Side-chain requirements of a nanobody against an HxlR-type domain

An arginine projects from a strand of the target, an HTH hxlR-type domain-containing protein from Pseudomonadota, placing a positive charge beside a patch of alanine, valine and proline. A 112-residue nanobody is modelled against this surface. All structures and binding effects described here are computed predictions rather than measurements.

Target sequence: MKNQTIEPRVYDEDECAGCTGPEPIDILRFQRAIRAITGKWKIEIVCILVEGPLRFGELRRRLPGVTQHMLTEQLRDLANNGIVIRNAFAEIPPRVEYELSQAGIDLMPMLREMRDWMLKYEHQLTAP

Starting binder sequence: EVQLVESGGGLVQAGGSLRLSCVASGITIDDFLVAWYRQPPGNERDWVATILGDETAYADSVKGRFTVSRDNAKNTLYLQMNSLEPEDTATYYCWDGDVDIWGQGTLVTVSS

The two are predicted to dock like this:
């Protein structure tokens, strides 16, 4: 006759990486959100698009040093993550514009809080 | 870097046909907005046709005579031009709207 025992484990260590919380899935959701906006050029693109829709060339001119290939990749990633919307118009006139989604717009208060936190602790966080 | 190279231009008699090609390199253009423009001698660049996914659009002056298409396996855009008129004489340019780049152009001359 086989006995069943109730295991006392609450969390798998692989599922809970460095955040406090009642459920491992909440940590994974937070990590996914962070990854959606981390990487070269992504924060800069989001900040520039706050002013409204822009074409690729307008974005590139506002991002000194970005290559055509890099900007294409970052815009694709931001669109796949739902932060940026690509609007394509076949005529009147033909064009492609990029704008923030509502999710992208709603990131701005959070980004401002992160900037304020960084400025407050700058010497502790970015020591040479 | 993404580059566009047009080809297929040349001299043709009125009523004839040509097929222009625009080969893209450095990126896949499957879902990109791509358009054909033309610049008649001494004039400004005019829109001719657009392809975006399955959607196509044409300037009124070329409707029914020109057809834009795409071959994703070759990363190539085409402009089939039929019933050519002397007024179609121009340098034809391929433009990628997603990355805002132009090709070098290919000259089409239609003789009467």
């Amino acid at each position: 006759m086989k006995n069943q025992t109730i295991e006392p484990r609450v969390y798998d260590e692989d599922e809970c990486a460095g955040c406090t919380g009642p459920e491992p899935i909440d940590i994974l959701r937070f990590q996914r959100a962070i990854r959606a906006i981390t990487g070269k050029w992504k924060i800069e693109i989001v900040c520039i698009l706050v002013e409204g829709p822009l074409r690729f060339g307008e974005l590139r001119r506002r991002l000194p040093g970005v290559t055509q290939h890099m900007l294409t990749e970052q815009l694709r990633d931001l669109a796949n993550n739902g932060i940026v919307i690509r609007n394509a118009f076949a005529e009147i006139p033909p064009r492609v514009e990029y704008e923030l989604s509502q999710a992208g717009i709603d990131l701005m208060p959070m980004l401002r809080e992160m900037r304020d936190w960084m400025l407050k602790y700058e010497h502790q966080l970015t020591a040479p | 870097e993404v580059q566009l190279v047009e080809s297929g231009g040349g001299l043709v008699q009125a009523g004839g046909s040509l097929r222009l090609s625009c080969v893209a390199s450095g990126i896949t253009i499957d879902d990109f907005l791509v358009a054909w423009y033309r610049q008649p001698p001494g004039n400004e660049r005019d829109w001719v046709a657009t392809i975006l996914g399955d959607e196509t659009a044409y300037a009124d002056s070329v409707k029914g005579r020109f057809t834009v298409s795409r071959d994703n396996a070759k990363n190539t855009l085409y402009l089939q031009m039929n019933s050519l008129e002397p007024e179609d004489t121009a340098t034809y340019y391929c433009w990628d709207g997603d990355v805002d780049i132009w090709g070098q152009g290919t000259l089409v001359t239609v003789s009467s």

Numbering is sequential along each chain and follows no antibody scheme. Initially, that arginine, Arg86, pairs with binder Asp98 in CDR3, while binder Leu33 in CDR1 rests on target Ala88, Phe89 and Val96. Each variant is made from the running best, at first the starting design.

1. Variant D31N/T50V/L52T has decreased predicted affinity relative to the running best. Binder Asn31 keeps the backbone hydrogen bond to target Arg86. In CDR2, however, Val50 lacks the hydroxyl that bonded to the backbone of target Ala90, and Thr52 only grazes target Ala88, which leucine covered. Either loss may contribute.

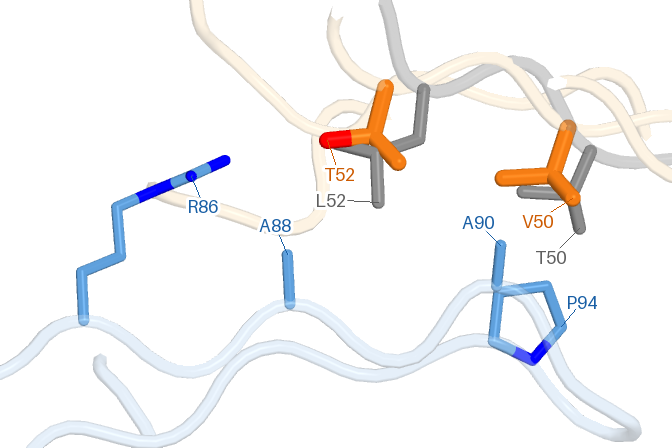
T50V and L52T near target Ala88, Ala90 and Pro94, with old side chains gray, new ones orange and target residues blue. In every panel, a dashed line is a polar contact in that particular model; the description keeps to bonds found in a majority of the models.

2. With I27T/T50I/G97R, predicted binding goes down sharply. No reliable pose emerges, so the new contacts are unknown. Binder Ile27 had leaned on target Thr72, and Gly97 lay close to target Val96, where an arginine may find little room.

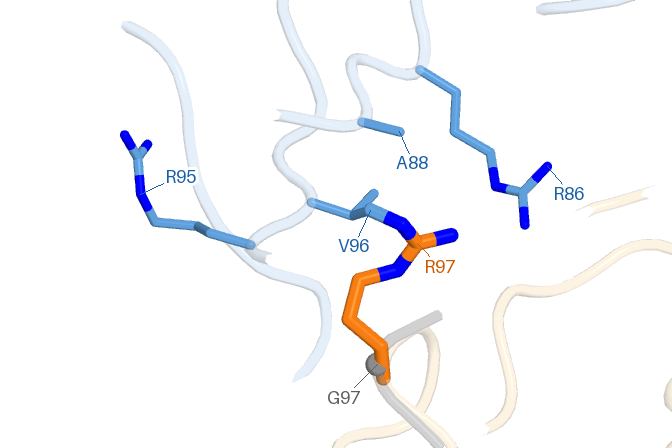
G97R near target Arg86, Arg95 and Val96.

3. Predicted affinity for the D31A/L33F/T50N variant falls steeply, and the binder cannot be placed with confidence. Phenylalanine may be too bulky for the patch around target Ala88 and Val96 that leucine occupied, although its effect is not isolated.

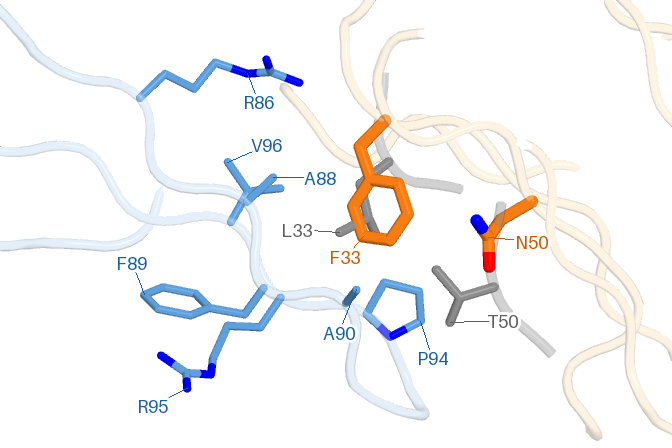
L33F and T50N near target Ala88, Ala90 and Val96.

4. Variant L52V/G97A/V99E has greatly decreased predicted affinity. The complex is too uncertain to interpret, but the mutations shorten the side chain that met target Ala88 and put a charge where valine lay against target Phe56. Both could disfavor nonpolar packing.

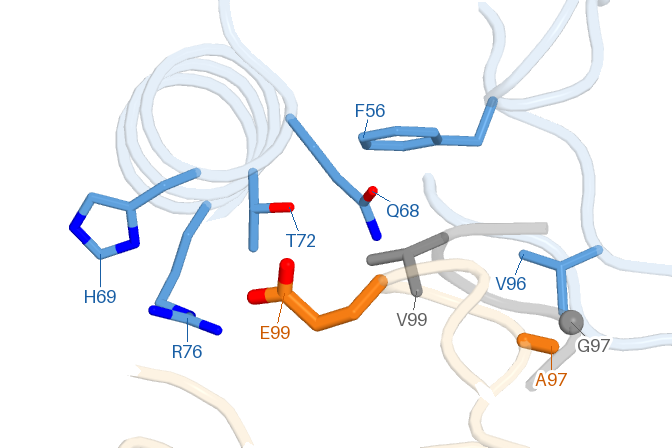
V99E and G97A near target Phe56, Gln68 and Val96.

5. When the binder carries T28E/E55I/D98I, modelled binding drops substantially. No dependable structure results. Isoleucine cannot reproduce the salt bridge from binder Asp98 to target Arg86, a plausible cause, though two other mutations accompany it.

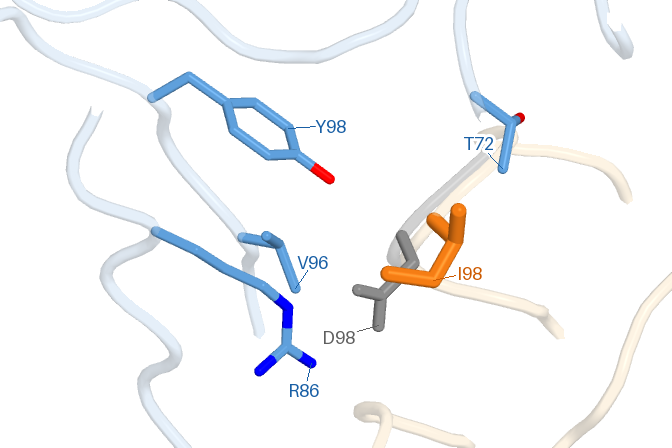
D98I, laid onto the earlier design's pose, near target Arg86, Val96 and Tyr98.

6. Predicted affinity for the V99I/D100E/I101L variant goes up, and it becomes the running best. In CDR3, Ile99 retains valine's contacts with target Phe56 and Gln68 and also reaches Thr72. Binder Glu100 lies along target Arg55, forms a salt bridge with it and hydrogen-bonds to the Gly57 backbone, where aspartate made only glancing contact. Binder position 101 remains peripheral. The longer side chains at 99 and 100 probably outweigh the contacts that binder Glu1 loses with target Arg60 and Gln68.

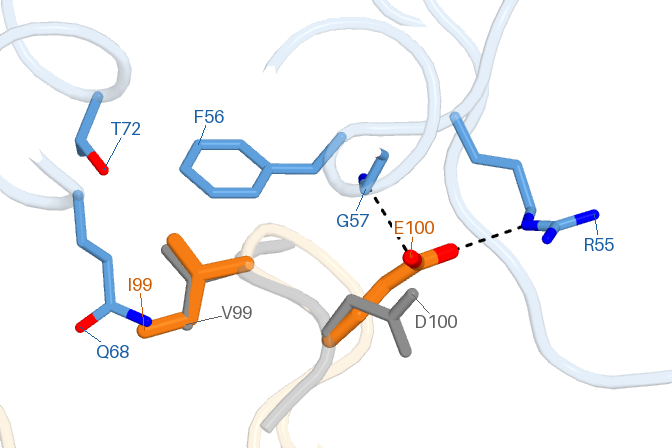
V99I and D100E near target Arg55, Phe56, Gly57 and Thr72.

7. Variant F32D has increased predicted affinity and is carried forward. The CDR1 phenylalanine merely brushed target Thr72, Arg76 and Arg86, whereas aspartate forms a salt bridge with Arg76. Binder Ile27 and the Thr28 backbone now engage that arginine too. A small acid appears to suit this basic surface better than an aromatic ring.

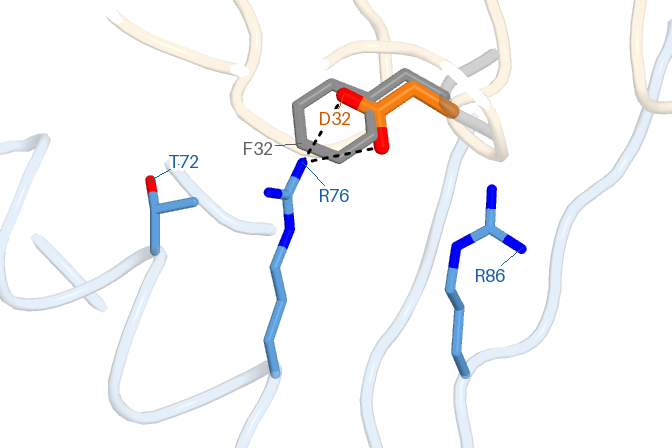
F32D near target Thr72, Arg76 and Arg86.

8. With T28D/D98A/E100D, computed binding weakens greatly. Binder Ala98 keeps its backbone bond to target Tyr98 but gives up the Arg86 salt bridge and Val96 contact. Binder Asp32 switches from target Arg76 to Arg86, and binder residue 28 also releases Arg76. Binder Asp100 preserves glutamate's polar bonds but not its packing against target Arg55 and Phe56. The cost may be spread across all three positions.

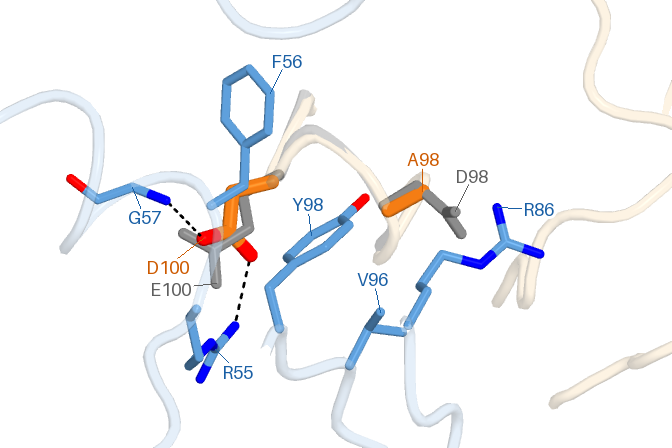
D98A and E100D near target Arg55, Phe56, Arg86 and Val96.

9. Predicted affinity for the G97F/E100K/L101F variant drops steeply, with no trustworthy pose. Lysine puts a positive charge where glutamate paired with target Arg55, suggesting repulsion, and the two new rings may crowd CDR3.

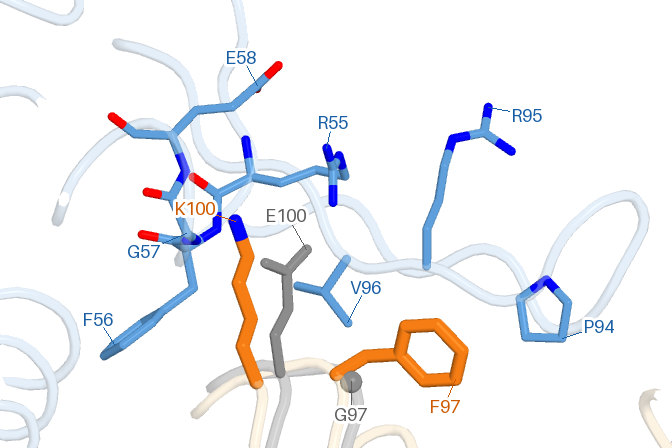
E100K and G97F, laid onto the earlier design's pose, near target Arg55 and Val96.

10. Variant D32E/L52I/E100F has much lower predicted affinity than the running best. Its placement is unresolved. Phenylalanine cannot form the salt bridge to target Arg55, and the longer acid at binder position 32 may fit target Arg76 less well.

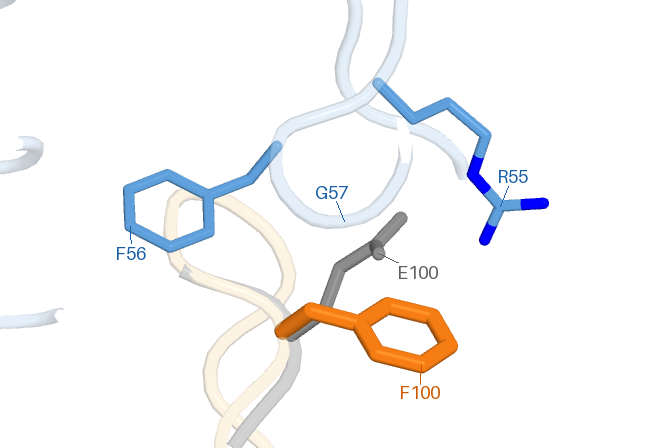
E100F near target Arg55, Phe56 and Gly57.

11. With V34M/D54S/A57L, predicted binding goes up, and all three mutations are retained. In CDR2, Leu57 settles against target Ala90 and Glu91, which alanine scarcely reached. Binder positions 34 and 54 make no stable contact before or after, so added packing is the simplest explanation, though indirect effects remain possible. Among other shifts, binder Leu33 gains target Pro94, binder Trp47 moves from target Glu91 to Ile92, and binder Thr50 loses its hydrogen bond.

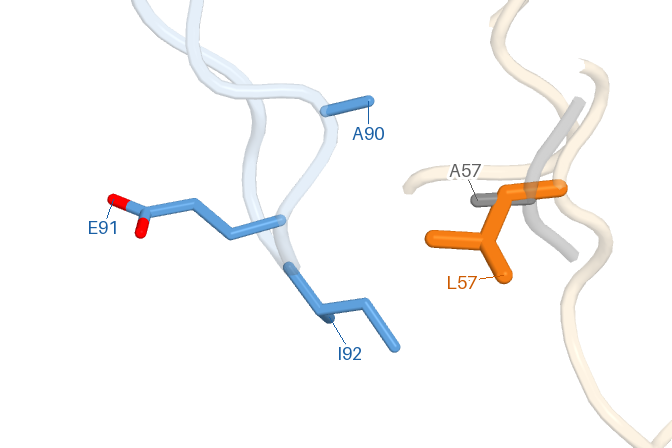
A57L near target Ala90, Glu91 and Ile92.

12. Predicted affinity for the L57M variant stays about the same, and leucine is kept. Methionine still meets target Ala90 and trades Glu91 for Ile92, suggesting that this loop accepts either sizeable nonpolar side chain.

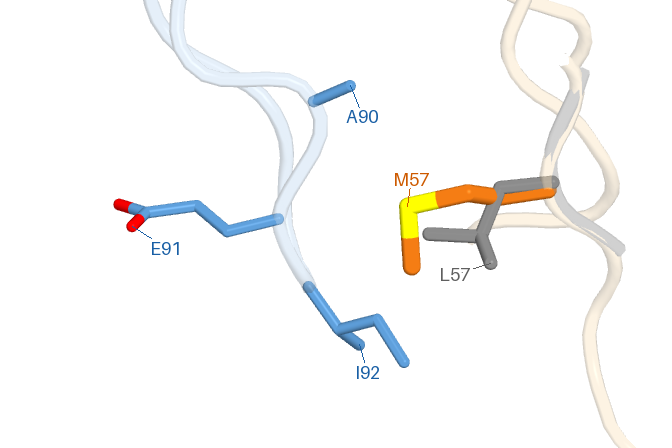
L57M near target Ala90, Glu91 and Ile92.

13. Variant L33A has greatly decreased predicted affinity. Leucine spanned target Ala88, Pro94 and Val96, while alanine reaches only Pro94, and binder Trp47 loses its hold on that proline. This single mutation shows the importance of binder Leu33, which probably fills the space over the nonpolar patch.

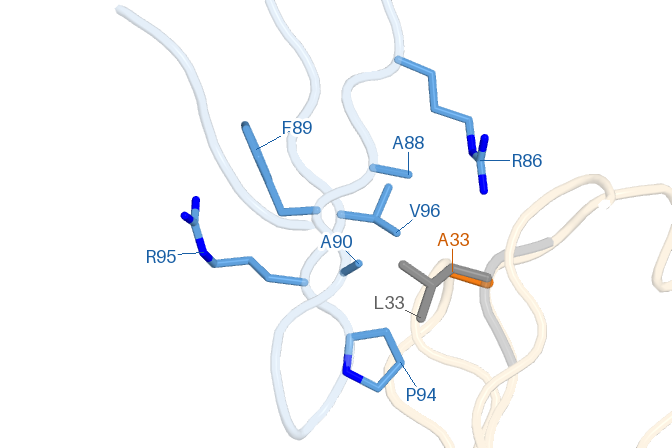
L33A near target Ala88, Pro94 and Val96.

14. If the mutation is L33S, modelled binding also falls sharply. Serine hydrogen-bonds to target Arg86 but supplies none of leucine's packing. A polar bond at the edge apparently cannot compensate for leaving the patch uncovered.

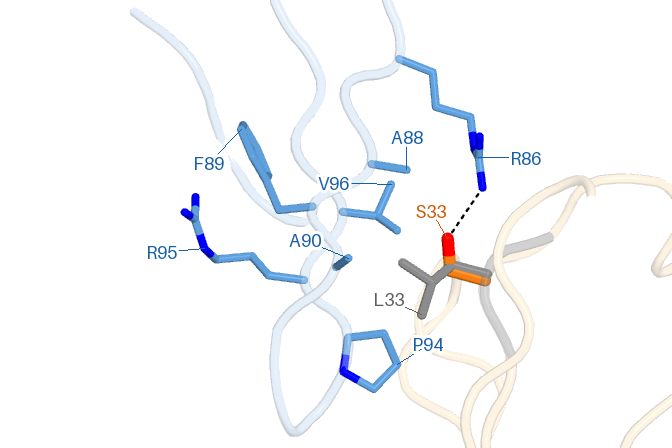
L33S near target Arg86, Ala88, Pro94 and Val96.

15. Predicted affinity for the D31E/L52I/E100S variant goes down. Binder Glu31 maintains the backbone bond to target Arg86, while binder Ile52 keeps target Ala90 but loses Ala88. Binder Ser100 still touches target Phe56, without the bonds to Arg55 and Gly57. The losses at 52 and 100 are the likelier causes.

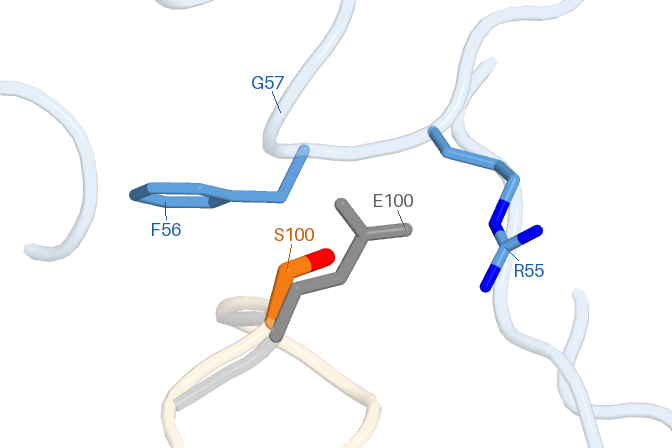
E100S near target Arg55, Phe56 and Gly57.

16. Variant G26R/L33Y/E100Q has far lower predicted affinity, and no convincing complex is obtained. Tyrosine may overfill the space leucine occupied, while glutamine removes the charge that complemented target Arg55. Neither effect can be separated from that of binder Arg26.

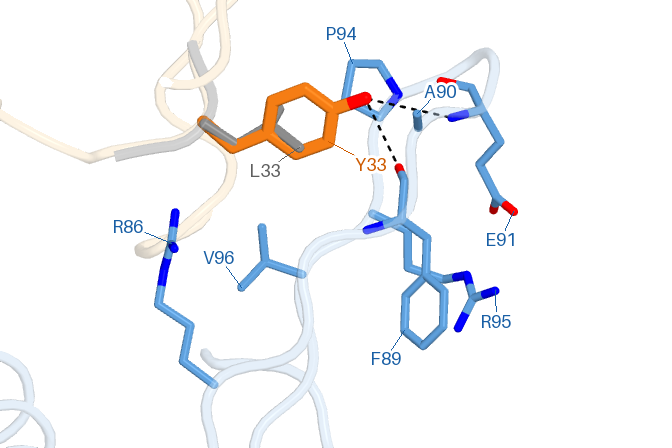
L33Y near target Phe89, Pro94 and Val96.

17. With L33V, computed binding declines steeply. Valine preserves contact with target Pro94 and Val96 but misses Ala88, and binder Trp47 again leaves the proline. Nonpolar character alone seems insufficient without leucine's length and shape.

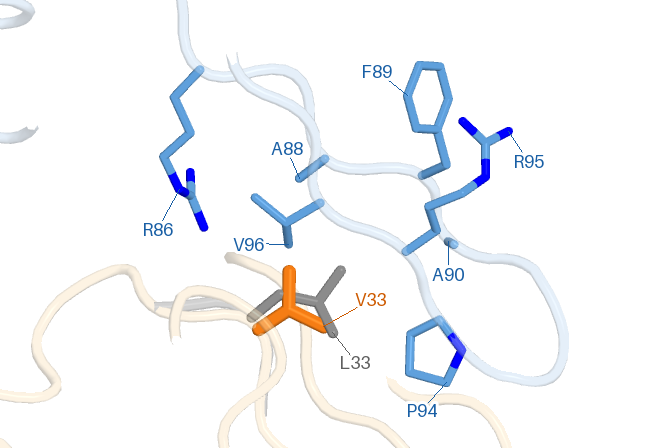
L33V near target Ala88, Pro94 and Val96.

18. Predicted affinity for the L33V/I99V/L101P variant falls far below the running best. Binder Val33 now meets only target Ala88, binder Val99 loses target Phe56 and Thr72, and CDR1 gives up its backbone bonds to target Arg76 and Arg86. Since L33V is already costly alone, the share of the other mutations is uncertain.

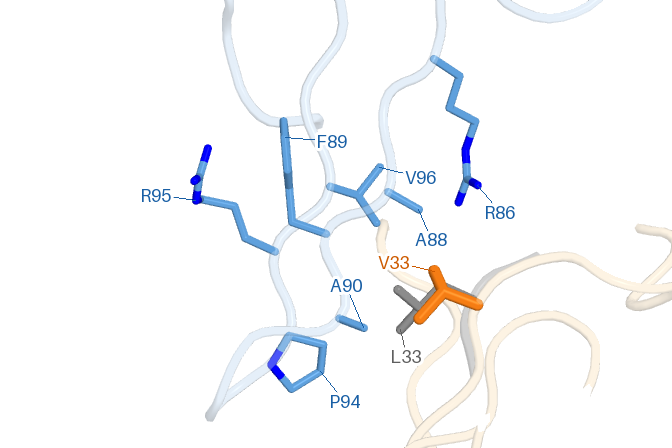
L33V near target Arg86, Ala88 and Val96.

19. Variant E55D roughly matches the running best in predicted affinity and is not adopted. The CDR2 glutamate only skimmed target Ala90 and aspartate makes no lasting contact, so there is probably little to lose.

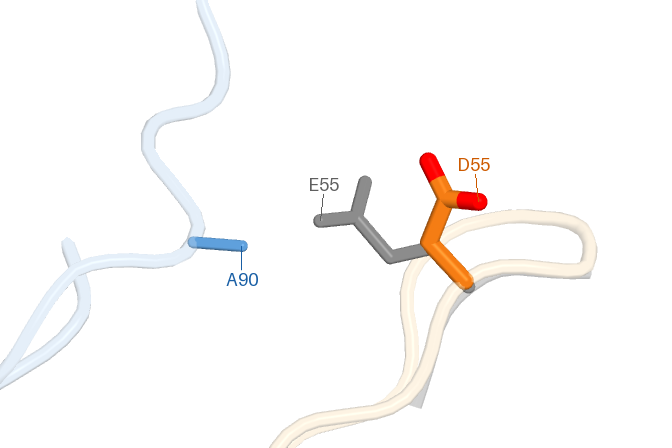
E55D near target Ala90.

The best design overall is variant 11, which carries F32D/V34M/D54S/A57L/V99I/D100E/I101L. Its interface is confidently modelled, and it is predicted to bind far better than the starting design.

Final binder sequence: EVQLVESGGGLVQAGGSLRLSCVASGITIDDDLMAWYRQPPGNERDWVATILGSETLYADSVKGRFTVSRDNAKNTLYLQMNSLEPEDTATYYCWDGDIELWGQGTLVTVSS

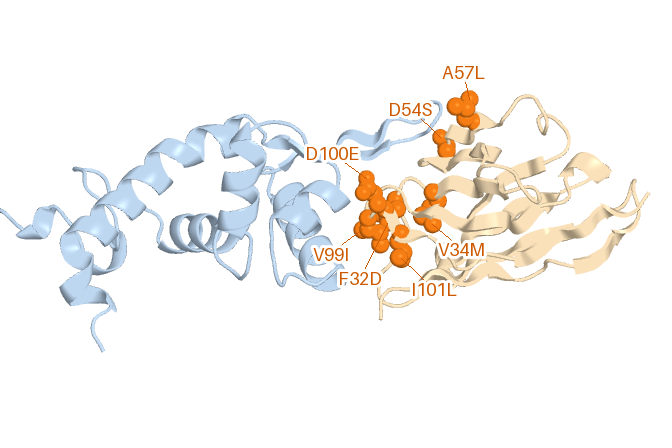
The final complex, with the target pale blue, the binder pale orange and side chains that differ from the start as orange spheres.

The predictions favor a closely fitted nonpolar center bordered by acids. The clearest requirement is leucine at binder position 33, covering target Ala88, Pro94 and Val96. Around it, binder Trp47, Thr50 and Trp95 enclose target Pro94, binder Leu52 and a leucine or methionine at 57 cover target Ala90, and binder Ile99 lies against target Phe56 and Thr72. Binder Asp32, Asp98 and Glu100 pair with target Arg76, Arg86 and Arg55 respectively, although only the benefit of Asp32 is isolated.

The predictions disfavor smaller or polar side chains at binder position 33. On the weaker evidence of combined mutations, they also disfavor aromatic rings there, loss of the acid at 98 or 100, a charge at 99, beta-branched residues at 52 and anything larger than glycine at 97.